Redesigning a minibinder against the Enterococcus acetolactate synthase small subunit

The target is the acetolactate synthase small subunit from Enterococcus, or possibly one domain of it.

Target sequence: MQTIKQKWLSVYVENEVGVLARVSGLFSGKLYNLNSLTVGETEVKDISRMTISLFSDERTFEQIKHQLSNMIEVIQVIDYTDIPIHTKEVMYVKLPYYESLENDLNGLTQANRFIIIDQTTDQMLIECINTDAQNNQLITDLQQSISQEIEVIRGGSVAIASLIKE

Starting binder sequence: NRRIRRIEARIEVLKRIAYGLEPILSELYDALNRVRDRLEPDGDDDDLRRLARELEELIDAIERPLQYYKGRYRELKEELRREQQ

The predicted pose of the binder on its target:
């Protein structure tokens, strides 16, 4: 039995229209458990960088790395899974606003886990810049503290290798 | 510019070759996964083990030339960049 584990890849690609569709198509099958895929331009013209997080066993992960490396527009595939990395995800949450909301959020606001960015008489928006695991826990905590429905919008993770060698 | 157009035409040929080979590799990997999923941990099925090795050999036979074409593509992209300076 192979162990399912969270895997991380940094993938440099040529910034051309069809490339993103082809890379994302690799993950469209039910064989791959994609957690997040983000893309942004790099400081080098016409080169974009993708951060990919997925859950898989080692065999599936090695296959994904090979298939990415075989794509002609893929410049580099870097496996981040077993090295120190820094990650962040921007997440927005829309909350109902009501008189006792601050009591229901007790401890969460004091932990500096989010900031309030917008508010009306009956709704509030918060911004959460944390790791994906920390954002997962915040969603759970909010759902346990607030009986009404919340809306969560996640941006997906970016990752960078730590400068500290280990 | 005639030189630039020649380089661009060669790049397009390499892209068409790669686009043709990449789906074949995907199907071979899918087949290999299905064979490996049927193998018992102790590997008693000699026919399935042989099939897995044959699939691995086919994958390698396609990946090696694909990596060669990818290398040539990279060289042409670098040459194109120099011609456009």
């Amino acid at each position: 039995m192979q162990t399912i584990k969270q895997k991380w890849l940094s993938v440099y690609v040529e910034n051309e229209v069809g490339v993103l569709a082809r890379v994302s198509g690799l993950f469209s099958g039910k064989l791959y458990n994609l957690n997040s895929l983000t893309v942004g331009e790099t400081e080098v013209k016409d080169i974009s960088r993708m951060t990919i997080s997925l859950f898989s066993d080692e065999r599936t992960f090695e296959q994904i790395k090979h298939q990415l490396s075989n794509m002609i527009e893929v410049i580099q595939v870097i496996d981040y899974t077993d090295i120190p990395i820094h990650t962040k995800e921007v997440m927005y949450v829309k909350l109902p606003y009501y008189e006792s909301l601050e009591n229901d959020l007790n401890g969460l606001t004091q932990a500096n886990r989010f900031i309030i960015i917008d508010q009306t008489t009956d709704q509030m928006l918060i911004e959460c810049i944390n790791t994906d695991a920390q954002n997962n826990q915040l969603i759970t905590d909010l759902q346990q503290s607030i009986s009404q429905e919340i809306e969560v919008i996640r941006g997906g993770s970016v990752a960078i290798a730590s400068l500290i060698k280990e | 510019n005639r030189r630039i157009r020649r380089i661009e035409a060669r790049i397009e040929v390499l892209k068409r070759i790669a686009y043709g080979l990449e789906p074949i590799l995907s199907e071979l990997y899918d087949a290999l996964n299905r064979v490996r999923d049927r193998l018992e941990p102790d590997g008693d099925d000699d026919d399935l083990r042989r099939l897995a090795r044959e699939l691995e050999e086919l994958i390698d036979a396609i990946e090696r030339p694909l990596q060669y074409y990818k290398g040539r593509y990279r060289e042409l992209k670098e040459e194109l960049r120099r011609e456009q300076q």

All structures here, and all judgments of whether binding rises, falls or holds, are computed rather than measured.

The first design makes L14K and E22Q in helix 1 of the starting binder, our initial baseline. L14 only grazes target I72, while E22 forms a salt bridge with target R22, rests against M71 and hydrogen-bonds to the I72 backbone. Do these substitutions sacrifice binding strength?

Result: No, predicted strength is preserved, and the baseline stays. K14 still brushes target I72, and Q22 keeps only the M71 contact, so the salt bridge appears dispensable.

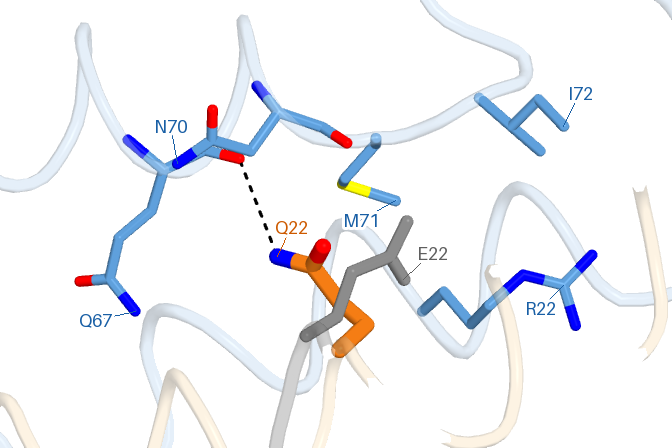
E22Q, with the old side chain in gray, the new one in orange, and target residues including R22, M71 and I72 in blue. Each close-up shows one of several predicted models, with close polar atoms joined by dashes; some don't hold up in repeat predictions, and the text doesn't count them.

Consider A18I with R74V. Binder A18 sits against target I72, and R74, in helix 2, hydrogen-bonds to the target's V74 backbone and touches I75. Does the pair raise, lower or preserve binding?

Result: It lowers predicted binding and is dropped. I18 still meets target I72, but the new valine has no stable partner, and the binder's salt bridges to target E16 and R59 disappear. Extra bulk at 18, the missing arginine or both could be responsible.

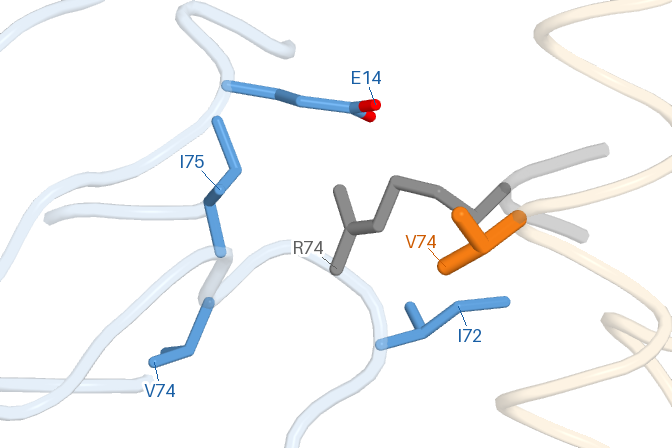
Binder R74V beside target E14, I72, V74 and I75.

Binder Y29, in helix 1, lies against target Q63 and Q67, while R74 holds the target's V74 backbone. What happens if we go with Y29E and R74G?

Result: Predicted binding is roughly unchanged, so neither is kept. G74 makes no lasting contact, but E29 hydrogen-bonds to target H66 and Q67, and binder D30 and E63 gain hydrogen bonds too. These may offset the lost arginine.

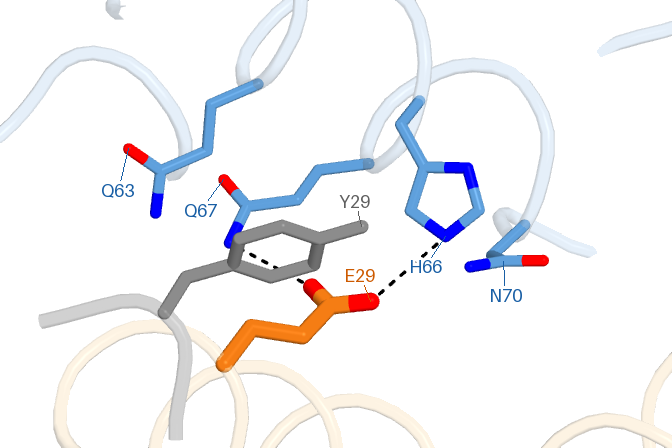
Y29E among target Q63, H66, Q67 and N70.

In helix 2, binder Q67 hydrogen-bonds to target N70 and the S69 backbone. Would a Q67Y design bind less well than the baseline?

Result: No, it is predicted to bind about as well, and the baseline stands. The tyrosine finds no steady partner, which suggests the glutamine's hydrogen bonds add little.

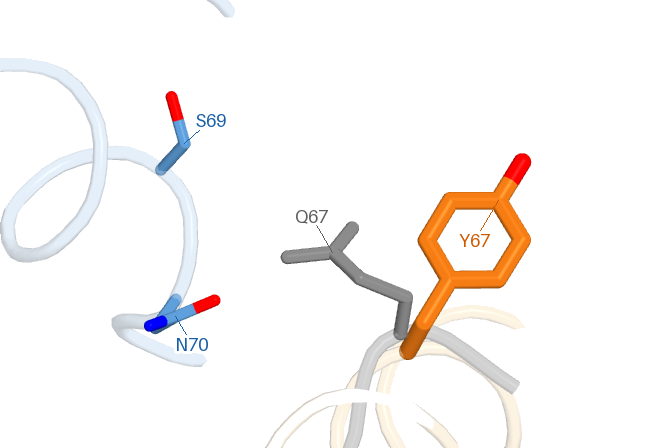
Binder Q67Y near target S69 and N70.

The next design combines R36Y in helix 1 with K70I in helix 2. Binder R36 presses against the similarly charged target R59. K70 hydrogen-bonds to the target backbone at S69, M71 and V74 and touches M71 and I72. Does this design bind more tightly than the baseline?

Result: Yes, it is predicted to bind more tightly, and it becomes the baseline. Y36 lies against target R59 without the charge repulsion, I70 contacts target N70 and I72, and binder D30 gains a salt bridge to target K30. Relief of repulsion is a plausible cause, though this design cannot separate the substitutions.

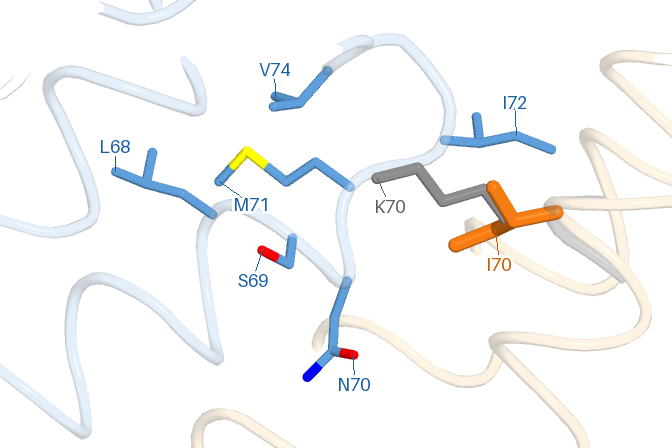
K70I against the target stretch from L68 to I72, along with V74.

Binder P65, in helix 2, has no consistent contact with the target. Where does P65A belong: stronger binder, weaker binder or no change?

Result: Stronger binder, by prediction, so P65A joins R36Y and K70I in the baseline. A65 does not engage the target either. Binder K77 regains a salt bridge to target E14 that the previous design lost, while E22 comes near the negative target E73. Proline disrupts helical hydrogen bonding, so alanine probably steadies the helix.

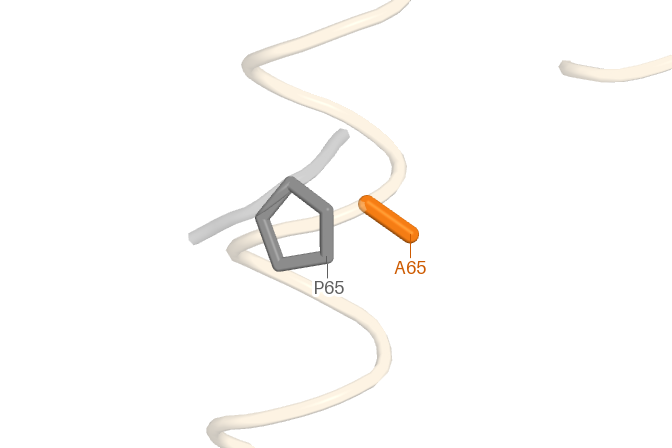
P65A, with no target residue close enough to be drawn.

Binder I70 now rests on target N70 and I72. Does restoring the lysine, I70K, sacrifice binding strength?

Result: No, computed strength is preserved, and I70 stays. The lysine recovers its hydrogen bonds to the target backbone. Either residue seems to serve, which points to R36Y as the likelier source of the earlier pair's gain.

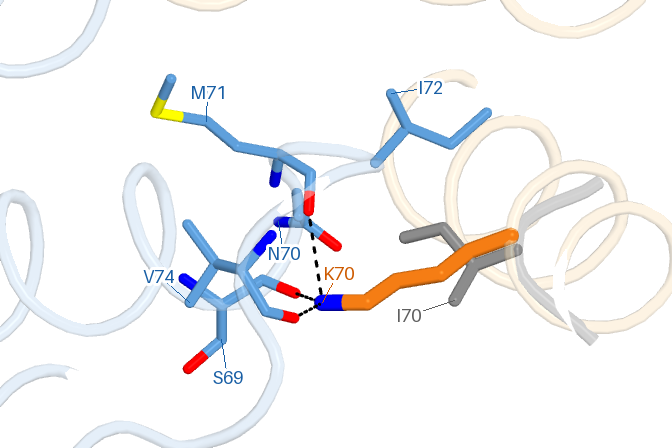
I70K beside target S69, N70, M71, I72 and V74.

Consider L66I, at a helix 2 leucine that touches target N70. Does it raise, lower or preserve binding?

Result: It preserves modelled binding and is not adopted. Isoleucine, similar in size and equally nonpolar, makes the same contact.

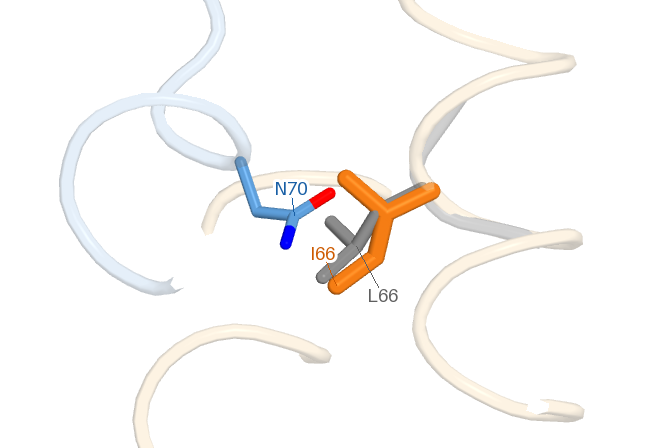
L66I next to target N70.

In the baseline, binder E22 pairs with target R22, touches M71 and lies near E73, while binder R74 hydrogen-bonds to the target backbone at V74 and I75. What happens with E22D and R74T?

Result: Predicted binding gets weaker, and both are discarded. The shorter D22 only skims target N70 and M71, T74 has no stable contact, and binder L25 slips off N70. Lost reach on both helices may be the cause, but neither substitution is tested alone.

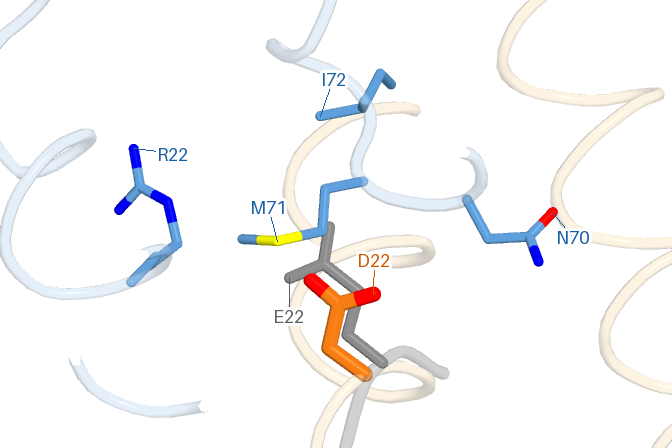
E22D with target R22, N70, M71 and I72.

Now E22Q comes by itself, taking the charge from the partner of target R22. Would this design bind less well than the baseline?

Result: No, about as well by prediction, and E22 remains. Q22 keeps the contact with target M71, while binder Y19 hydrogen-bonds to target R22 and binder S26 to target K30, perhaps making up for the salt bridge.

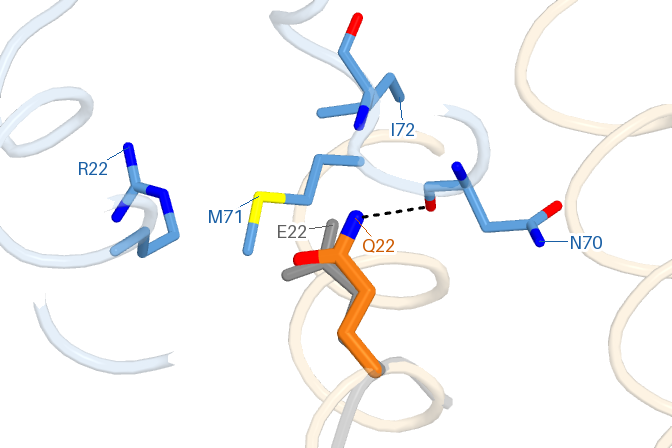
E22Q near target R22, N70, M71 and I72.

Y29F and I70K alter the binder tyrosine lying on target Q63 and Q67 and the isoleucine lying on target N70 and I72. Does this design bind more tightly than the baseline?

Result: No, predicted binding is essentially unchanged, and the baseline holds. F29 covers target Q63, H66 and Q67, and K70 again bonds to the target backbone. The tyrosine's hydroxyl seems unnecessary.

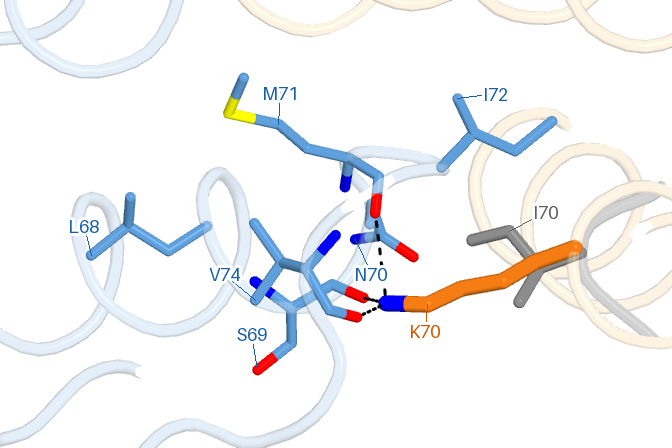
I70K, made alongside Y29F, with target L68 through I72 and V74.

E22S with I70K replaces the binder glutamate that meets target R22 and M71, along with the isoleucine on target N70 and I72. Is this a stronger binder, a weaker binder or no change?

Result: No change is predicted, and neither is carried forward. S22 makes no sustained contact, though binder Y19 again hydrogen-bonds to target R22. Since a small residue is tolerated here, shortening position 22 is unlikely by itself to explain the loss with E22D and R74T.

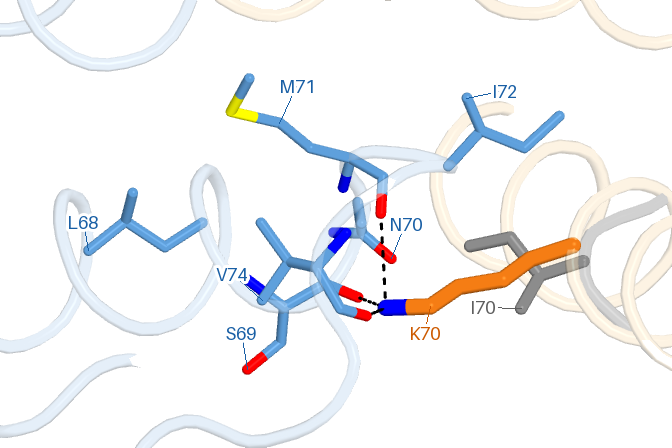
I70K, made alongside E22S, with target residues including S69, M71, I72 and V74.

Binder R34, in helix 1, has no regular target partner, and E63, in helix 2, leans on target N70. Do R34V and E63M sacrifice binding strength?

Result: No, modelled strength is preserved, and the baseline is retained. V34 stays out of the interface, while M63 touches target H66 as well as N70. The added contact brings no evident benefit.

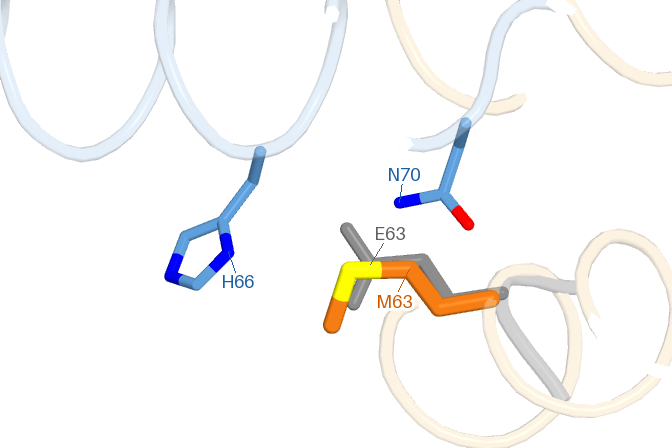
E63M beside target H66 and N70.

Consider two charge reversals, E22K and K77E. Binder E22 pairs with target R22, and K77, in helix 2, forms salt bridges with target E14 and E16. Do they raise, lower or preserve binding?

Result: They lower predicted binding sharply and are rejected. No reliable bound arrangement emerges, so the new contacts are unknown. Repulsion is a likely reason, since K22 would face target R22 and E77 would face the target's glutamates, but the share of each is unclear.

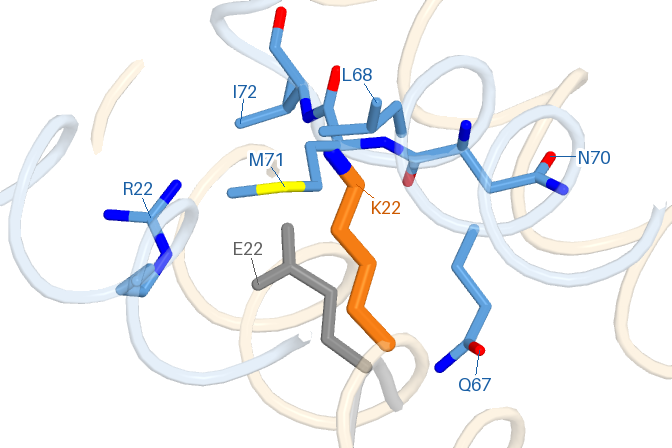
E22K laid onto the earlier design's pose, near target residues including R22, M71 and I72.

Y29R replaces the binder ring that rests on target Q63 and Q67. What happens to binding?

Result: Predicted binding gets much weaker, so Y29 stays. R29 settles on no target residue, and binder E22 loses touch with target M71. Designs with phenylalanine or glutamate here held up, so losing the ring is probably not the whole story. Positive charge may be unwelcome near target K30, though the contacts do not establish this.

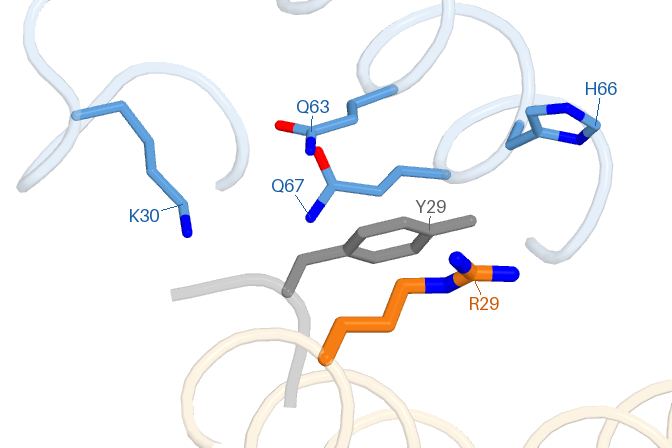
Y29R among target K30, Q63, H66 and Q67.

The best design overall carries R36Y, P65A and K70I. It is predicted to bind far better than the start, and its interface is modelled with confidence.

Final binder sequence: NRRIRRIEARIEVLKRIAYGLEPILSELYDALNRVYDRLEPDGDDDDLRRLARELEELIDAIERALQYYIGRYRELKEELRREQQ

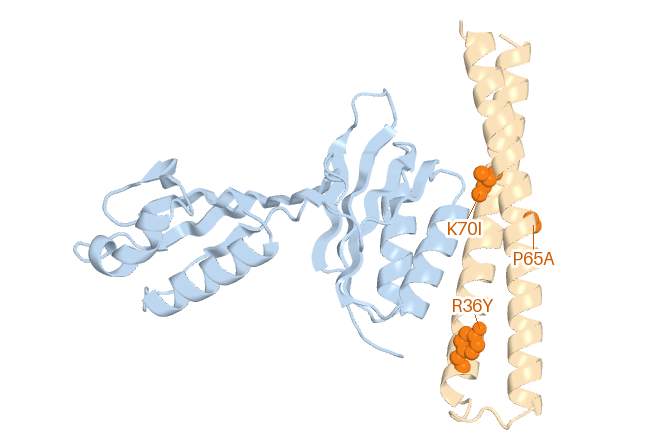
The final complex, with the target in pale blue, the binder in pale orange and the side chains that differ from the start as orange spheres.

The predictions favor a binder whose helices surround target N70 and I72, with A18, Y19, I70 and Y73 against I72, and L25, E63 and L66 against N70. Around this center they favor matching charges: binder K15 and K77 toward the target's acidic E14 and E16 patch, D30 toward target K30, and D37 toward target R59. Many of these positions were never varied, so their roles rest on modelled contacts alone.

Among the binder positions tested, the predictions favor alanine over proline at 65 and, apparently, a neutral aromatic over arginine at 36. Position 29 accepts an aromatic ring or, in one paired design, glutamate. Position 70 takes isoleucine or lysine, and 22 takes glutamate, glutamine or serine. Keeping R74 for its reach to the target backbone looks prudent, although one design does without it. The predictions argue most strongly against arginine at 29 and against reversing the charges at 22 and 77 together.